Designing a minibinder for a Sphingomonas alpina excisionase family protein

How can a small protein cover a surface that mixes hydrophobic side chains, charged groups and strand edges? Burying nonpolar surface is generally favorable, but a polar group taken out of water needs a new partner. Here a 93-residue minibinder faces that problem on an excisionase family DNA-binding protein from Sphingomonas alpina.

Target sequence: MPSGRSAMAEWALNMADICPPSGADIDAARAAAGQLSRLDRGDGVVSLRAGTGREAIRLPMTVFRALLRMVAETGKGNAVAVVPLEAELTTQQAADLLNMSRPQLVKLLKQGELTYRMVGTHRKLPVRDVLAYRAARTVPSGIPAQEDA

Starting binder: SPVPVLYFPFSAALLAFILYMLRRLLRYILSGSPVVVWPFSFDGGGRPRPKPEFPFEFSGPSDEELQRRFDRADETGDEEEFIRILDELARRR

Here is the predicted structure of the unmutated complex.
């Protein structure tokens, strides 16, 4: 378990740590997603209780909705990474998130296609700028995926 | 006005899975930064590939004191403290 600030600052978005969910996790997520989606109503607090126990977990609705999204993706067999938008990525991490080689990413930096700053001898890229680059590249305009209501 | 409380009974295994997901989420929410939930699919070799759809962004409630408590609870494996942090977070909405 990471406990130091350097682990948080470097971010553990290591592709080797992104693994397929187990079959048991997929099954649990599918079961949970159907039941949890019924609780996505209103602005209050969601209470999740195991068996006959008293109060197990109370969640603000905003946290609950994020949880629901993570569970839905897990049920589809996808892994999820939780990344702060204000985190900074190494060139290797940014290349991994953009599904390109590190030399290709460095070429983009030299061409001014992505912003970066130097921390010592290392280039750091804000996650927000990497996401903006990806959005511009993969979606011609408008909503990235049609999330019809 | 009264805050609605919705109950849904879960098996212990399902609750443990939900707590695991919440710990991953809370680590970053409490710091006050907006986060991205970034999905990855897997090709035939099991190599993670970021999905082409736009990642999900959200901002949650933050609290520096709760963040410090979370860090200690995560370090020591203190599940009771983790649940207390969630309850406190729910009260502050």
């Amino acid at each position: 378990m990471p406990s130091g600030r350097s682990a948080m600052a470097e971010w553990a978005l290591n592709m080797a740590d992104i693994c397929p969910p187990s079959g048991a996790d997929i099954d649990a997520a599918r079961a949970a997603a159907g039941q949890l989606s019924r609780l996505d109503r209103g602005d209050g607090v969601v209470s999740l209780r195991a068996g006959t126990g008293r109060e197990a977990i109370r969640l603000p609705m905003t946290v609950f909705r994020a949880l629901l999204r993570m569970v839905a993706e897990t049920g589809k067999g996808n892994a999820v990474a939780v990344v702060p938008l204000e985190a900074e990525l190494t060139t290797q991490q940014a290349a991994d998130l953009l599904n390109m080689s590190r030399p290709q990413l460095v070429k983009l930096l030299k061409q001014g296609e992505l912003t970066y700053r130097m921390v010592g001898t290392h280039r750091k890229l804000p996650v927000r700028d990497v996401l903006a680059y990806r959005a511009a590249r993969t979606v011609p305009s408008g909503i990235p995926a049609q999330e019809d209501a | 006005s009264p805050v609605p409380v919705l109950y849904f009974p879960f098996s212990a295994a399902l609750l443990a899975f939900i707590l695991y997901m919440l710990r991953r989420l809370l680590r970053y929410i409490l710091s006050g930064s907006p986060v991205v939930v970034w999905p990855f699919s897997f090709d035939g070799g099991g190599r993670p590939r970021p999905k082409p759809e736009f990642p999900f962004e959200f901002s949650g409630p933050s609290d520096e004191e709760l963040q410090r408590r979370f860090d200690r609870a995560d370090e020591t494996g203190d599940e009771e403290e983790f649940i207390r942090i969630l309850d406190e977070l729910a009260r502050r909405r």

All structures and binding outcomes here are computed predictions, and none has been measured. Each trial makes replacements in the reference, the best binder so far, which at first is the starting design.

Trial 1. Binder Phe42 rests on target Ile18, Cys19, Pro20 and Ala79, Glu57 grazes target Leu85, and Arg27 has no steady contact. Is the Arg27Ile, Phe42Tyr, Glu57Val variant predicted to be the better binder?

Result: No, it is predicted worse. Tyr42 adds hydrogen bonds to the backbone of target Ile18 and Cys19, but binder Leu6 loses its backbone bond to target Ser47. The new bonds may not repay the cost of desolvating a hydroxyl, though no replacement is isolated.

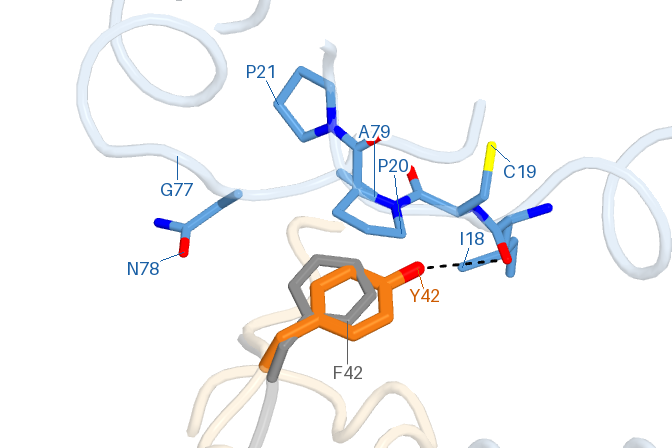
Phe42Tyr beside target Ile18, Cys19 and Pro20, with the old side chain gray, the new one orange and target residues blue. Throughout, dashed lines are the polar contacts of just the one model drawn; the text follows the consensus of the predictions, so the two can differ.

Trial 2. Binder Leu6 touches target Leu39, Leu14 meets target Ala28 and Ala32, and Ile29 brushes target Val63. Could Leu6Tyr, Leu14Gln and Ile29Tyr give a tighter hold?

Result: Yes, a tighter hold is predicted, and this becomes the reference. Tyr29 lies against target Val63 and hydrogen-bonds to Thr62, Tyr6 keeps target Leu39, and Gln14 makes only light contact. The fuller fit of Tyr29 is a plausible reason, but the three share the credit.

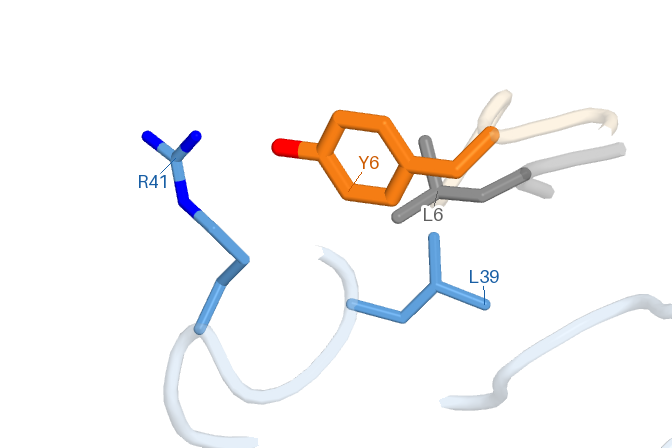
Leu6Tyr beside target Leu39 and Arg41.

Trial 3. Binder Met21 contacts target Met70, and Ala90 sits against target Val45, Arg58 and Leu59. Should Met21Phe with Ala90Thr be considered a gain-of-binding variant?

Result: No, it is predicted to lose binding. Both keep their partners and Thr90 adds target Pro60, while binder Tyr29 loses its hydrogen bond. Extra bulk may shift the helices, but the contacts give no clear explanation.

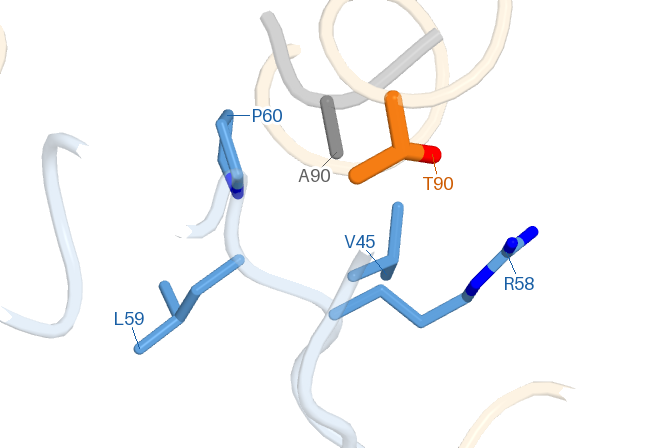
Ala90Thr beside target Val45, Arg58, Leu59 and Pro60.

Trial 4. Binder Leu15 touches target Ala50 and Ile57, Arg24 bonds to the backbone of target Val80, and Phe40 nestles among target Met15, Ile18 and Leu97. Do Leu15Met, Arg24Phe and Phe40Asn hurt or help?

Result: They hurt predicted binding. Binder Met15 keeps the leucine's partners, but Phe24 trades the hydrogen bond for contact with target Asp17. Asn40 retains a backbone bond to target Ala79 without covering the hydrophobic patch. Either loss could matter.

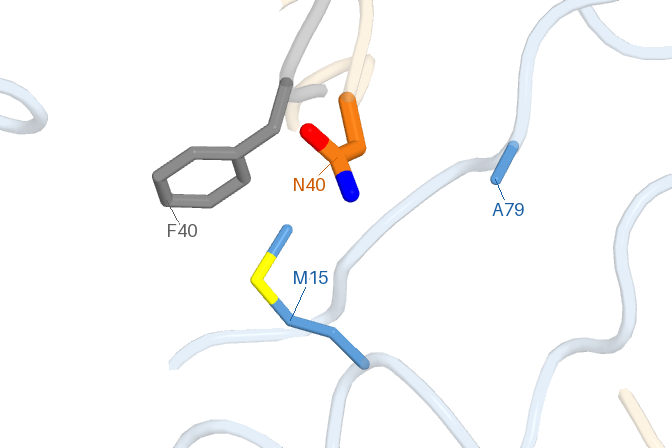
Phe40Asn near target Met15 and Ala79, with the old binder laid onto the new pose.

Trial 5. Binder Phe56 spans target Arg65, Ala66 and Arg69, while Ala90 meets target Val45, Arg58 and Leu59. Do Phe56Val and Ala90Gln cost anything in binding?

Result: No, predicted binding holds, and the reference stays. Val56 keeps only target Ala66, and Gln90 only target Arg58. Binder Tyr29 loses its hydrogen bond too, so these contacts may be dispensable or offset by new ones elsewhere.

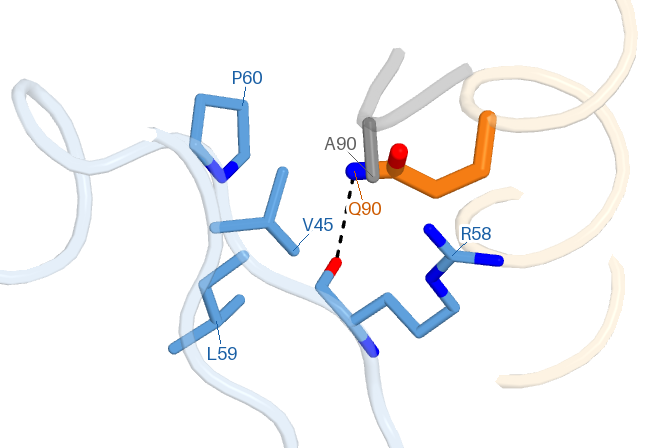
Ala90Gln beside target Val45, Arg58, Leu59 and Pro60.

Trial 6. Binder Pro34, Val36 and Trp38 form backbone hydrogen bonds with target Leu85, Val83 and Ala81, respectively, and the tryptophan leans on target Leu97 and Leu131. Is the Pro34Leu, Val36Phe, Trp38Ser variant predicted to bind better?

Result: No, it is predicted worse. All three positions lose their backbone bonds and keep only glancing contacts. This suggests that strand pairing depends on side chains that fit the neighboring surface.

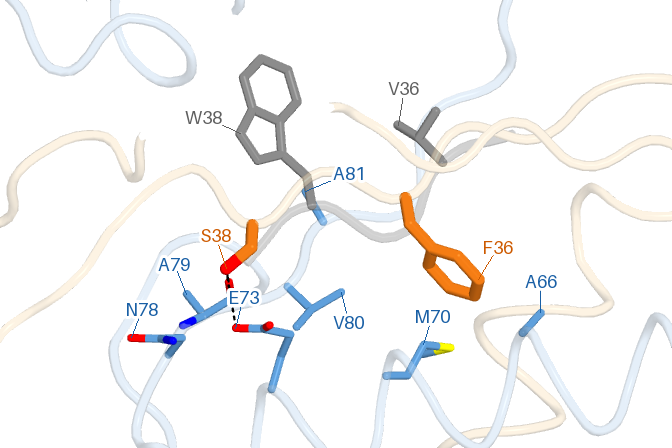
Val36Phe and Trp38Ser near target Met70, Ala79, Val80 and Ala81.

Trial 7. Binder Leu26 grazes target Val63, while Tyr29 rests on that valine and bonds to target Thr62. Could Leu26Arg and Tyr29Phe tighten the hold?

Result: No, the predicted hold is far looser. Phe29 keeps target Val63 but lacks the bonding hydroxyl, and Arg26 finds no steady partner. Since trial 5 loses the same bond without penalty, placing a charge beside hydrophobic surface may contribute.

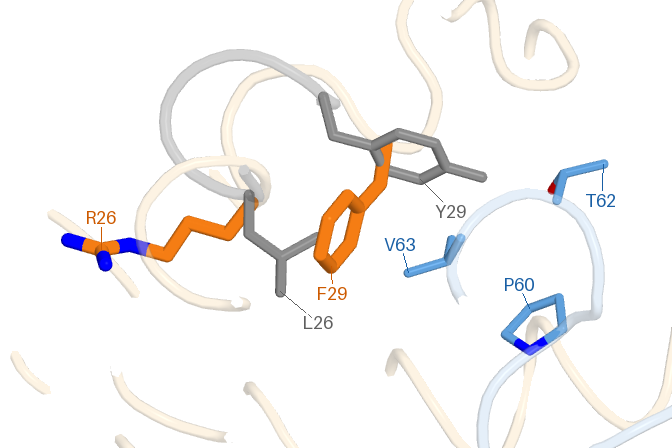
Tyr29Phe and Leu26Arg near target Pro60, Thr62 and Val63.

Trial 8. Binder Leu22 contacts target Leu59 and Leu67, Leu26 brushes target Val63, and Leu86 meets target Leu59. Do Leu22Phe, Leu26Ala and Leu86Val make a gain-of-binding variant?

Result: No, it loses binding in the prediction. Phe22 keeps its partners and adds target Val63, but Ala26 and Val86 make little or no contact. One larger side chain may be unable to compensate for two shortened ones.

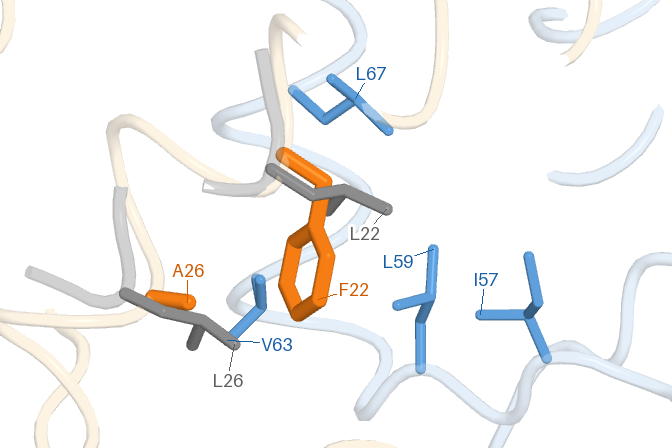
Leu22Phe and Leu26Ala near target Ile57, Leu59, Val63 and Leu67.

Trial 9. Binder Phe8 touches target Gln35 and Leu39, Leu15 touches target Ala50 and Ile57, and Arg93 has no steady partner. Do Phe8Glu, Leu15Glu and Arg93Lys hurt or help?

Result: Neither, as predicted binding is similar, and the reference stays. Glu8 makes a backbone hydrogen bond with target Gln35, Glu15 forms a salt bridge with target Arg54, and Lys93 stays free. Polar gains may balance the lost hydrophobic contact.

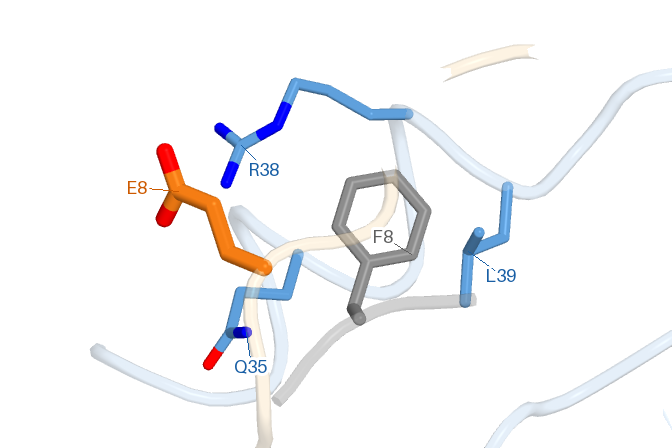
Phe8Glu beside target Gln35, Arg38 and Leu39.

Trial 10. Binder Phe17 covers target Asp25, Ala28, Ala29 and Thr74. Binder Leu25 sits among target Ala66, Leu67 and Met70, and Tyr29 bonds to target Thr62. Do Phe17Val, Leu25Glu and Tyr29Phe cost any binding?

Result: Yes, the predicted loss is large. Val17 has no steady contact, Glu25 keeps only target Met70, and Phe29 cannot make the hydrogen bond. A carboxylate on nonpolar surface is probably costly, though all three may contribute.

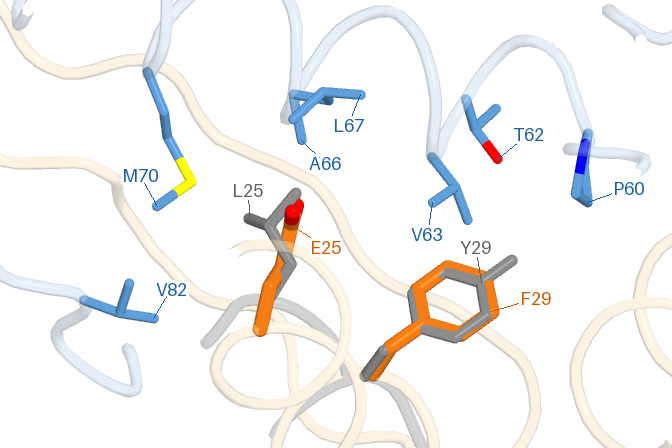
Leu25Glu and Tyr29Phe near target Thr62, Val63, Leu67 and Met70.

Trial 11. Binder Leu15 lies on target Ala50 and Ile57, and Phe40 on target Met15, Ile18 and Leu97. Is the Leu15Gln, Phe40Ser variant predicted to be the better binder?

Result: No, it is predicted worse. Gln15 just reaches target Ala50, and Ser40 keeps only the backbone bond to target Ala79. Because position 15 accepts a polar residue in trial 9, the missing ring is the likelier cause.

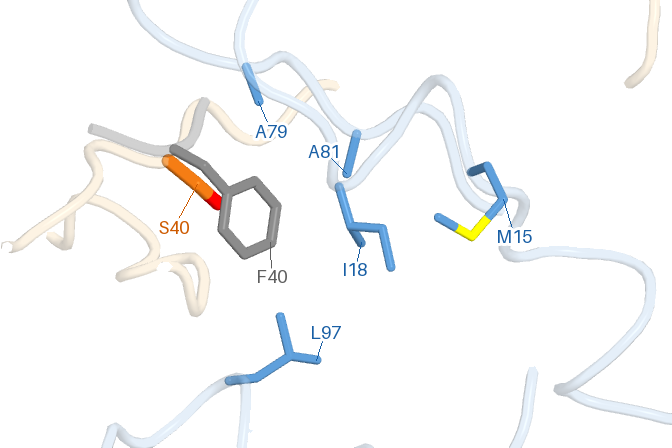
Phe40Ser beside target Met15, Ile18, Ala79 and Leu97.

Trial 12. Binder Val35 skims target Val82, Val83 and Pro84, while binder Leu15 and Phe40 cover the same patches as before. Could Leu15Ile, Val35Trp and Phe40Leu give a tighter hold?

Result: No, the modelled hold is looser. Ile15 keeps its partners, and Trp35 settles on target Ala66, Val82 and Pro84. Leu40 reaches target Ile18 and Ala79 but misses Met15 and Leu97, suggesting that size and shape matter here as well as hydrophobicity.

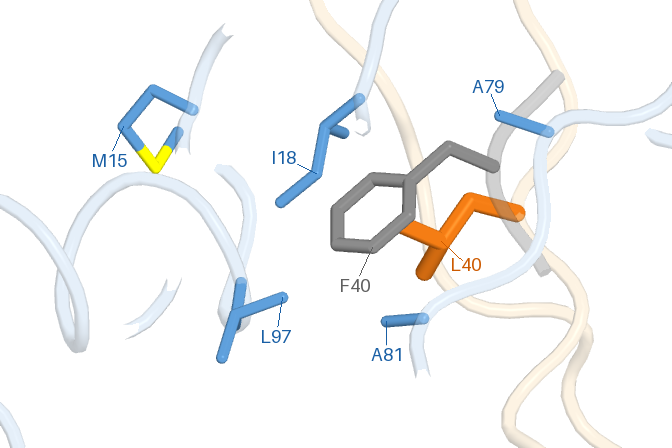
Phe40Leu beside target Met15, Ile18, Ala79 and Leu97.

Trial 13. Binder Pro9 grazes target Gln35, Arg49 and Gly51, and Val35 skims target Val82 through Pro84. Binder Leu25 presses on target Ala66, Leu67 and Met70. Should Pro9Ile, Leu25Ala and Val35Glu count as a gain of binding?

Result: No, predicted binding is far worse. The variant cannot be placed reliably on the target, so its contacts are unknown. This second large loss involving binder Leu25 suggests that its hydrophobic bulk matters, although neither trial isolates it.

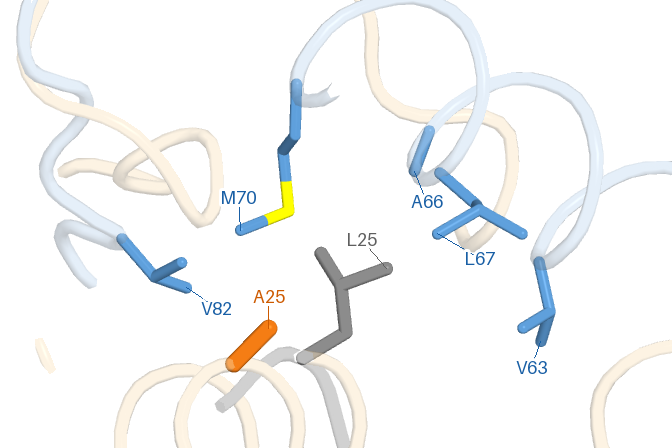
Leu25Ala near target Ala66, Leu67 and Met70, with the variant laid onto the earlier design's pose.

Trial 14. Binder Phe17 covers target Asp25, Ala28, Ala29 and Thr74, Leu22 meets target Leu59 and Leu67, and Phe42 rests by target Ile18 through Pro20. Do Phe17Leu, Leu22Tyr and Phe42Trp hurt or help?

Result: They are predicted to hurt. Leu17 keeps only the alanines, Tyr22 trades target Leu67 for Ile57 and Val63, and Trp42 keeps most partners. Reduced coverage or a hydroxyl among nonpolar groups could be responsible.

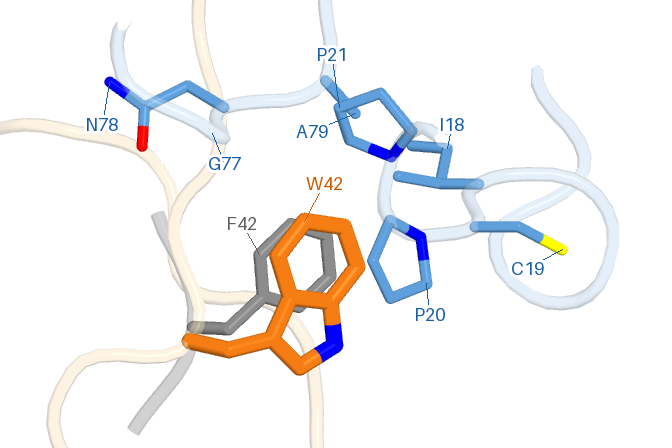
Phe42Trp beside target Ile18, Cys19, Pro20 and Ala79.

Trial 15. Binder Pro52 brushes target Arg134 and Thr138, Leu89 touches target Pro60, and Ala90 meets target Val45, Arg58 and Leu59. Do Pro52Ile, Leu89Ile and Ala90Leu cost anything?

Result: No, binding is expected to hold, and the reference stays. Ile52 remains a light contact, and Leu90 gives up target Leu59 but picks up Pro60 as binder Ile89 releases it. One neighbor may compensate for the other.

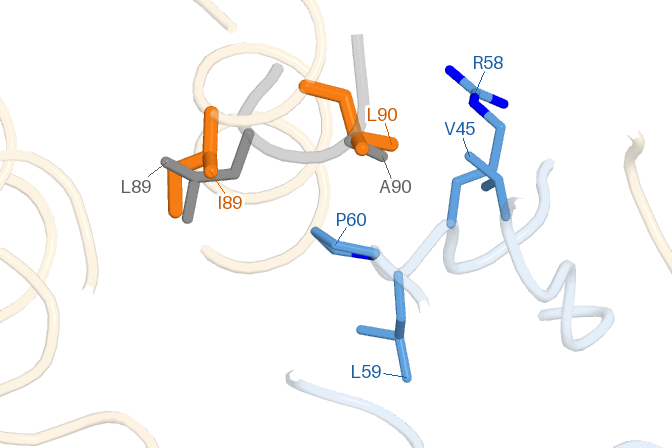
Ala90Leu and Leu89Ile near target Val45, Arg58 and Pro60.

Trial 16. Binder Tyr7 lies against target Arg49, and Phe54 has no steady contact. Is the Tyr7Thr, Phe54Met variant predicted to be the better binder?

Result: Yes, it is predicted better and becomes the reference. Thr7 keeps target Arg49, and Met54 reaches target Ala135. Threonine suits strands and flexible methionine may settle more easily, but their contributions cannot be separated.

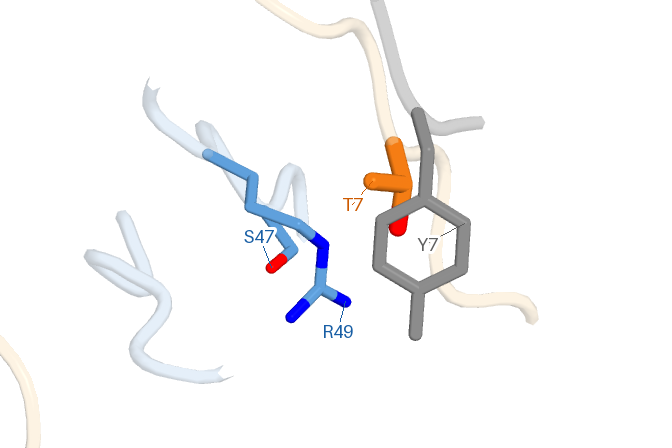
Tyr7Thr beside target Ser47 and Arg49.

Trial 17. Binder Phe8 touches target Gln35 and pairs with the backbone of target Arg49, while Leu15 meets target Ala50 and Ile57. Could Phe8Leu and Leu15Phe tighten the hold?

Result: No, the predicted hold is similar, and the reference stays. Leu8 reaches target Leu36, Leu39 and Leu48, and Phe15 adds target Arg49 and Ala56. Binder Ile18 and Met21 both lose target Leu67, perhaps cancelling those gains.

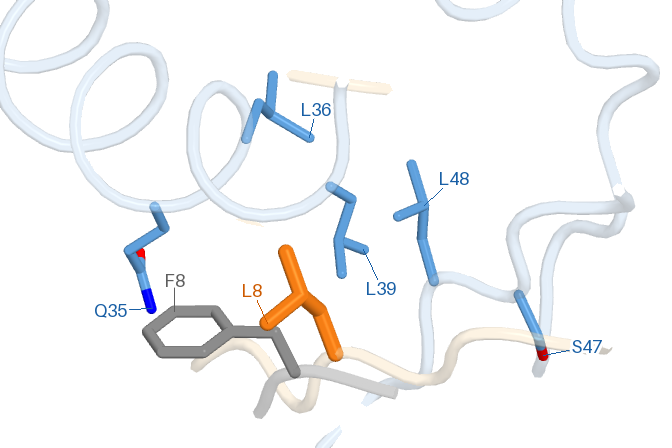
Phe8Leu beside target Gln35, Leu36, Leu39 and Leu48.

Trial 18. Binder Lys51 forms a salt bridge with target Glu73, close to the like charge of target Lys76, while binder Glu65 has no steady contact. Is Lys51Ser with Glu65Asp a gain-of-binding variant?

Result: No, computed binding falls. Ser51 keeps a backbone hydrogen bond to target Arg134, and Asp65 remains uninvolved. The lost salt bridge is the likely cause, although binder Leu15 and Ile18 also lose contacts.

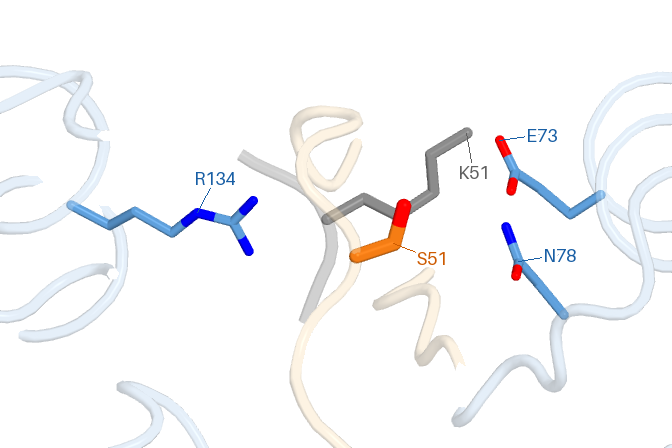
Lys51Ser beside target Glu73, Asn78 and Arg134.

The best predicted binder is the design from trial 16, which carries Leu6Tyr, Tyr7Thr, Leu14Gln, Ile29Tyr and Phe54Met. It ranks above the start, and its interface is modelled with confidence.

Final binder: SPVPVYTFPFSAAQLAFILYMLRRLLRYYLSGSPVVVWPFSFDGGGRPRPKPEMPFEFSGPSDEELQRRFDRADETGDEEEFIRILDELARRR

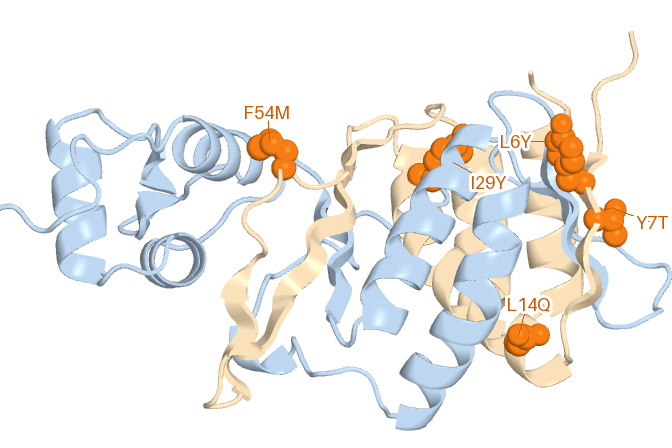
The final complex, with the target pale blue, the binder pale orange and side chains that differ from the start as orange spheres.

The predictions favor a binder that pairs with two target strands, around Val45 to Arg49 and Ala79 to Val83, and lays a hydrophobic helix over target Leu59, Val63, Leu67 and Met70. On that helix they favor phenylalanine at 17, leucines at 22, 25 and 26, and tyrosine at 29. Along the binder's second strand they favor compact Val36 and aromatic Trp38, Phe40 and Phe42, with a positive charge at 51 facing target Glu73. Binder positions 8, 15, 56 and 90 appear more tolerant.

Because every trial combines replacements, these preferences are inferences. They argue against charging or shortening the helix's leucines, disrupting the paired strand at binder positions 34 to 38, and giving up the ring at binder position 40.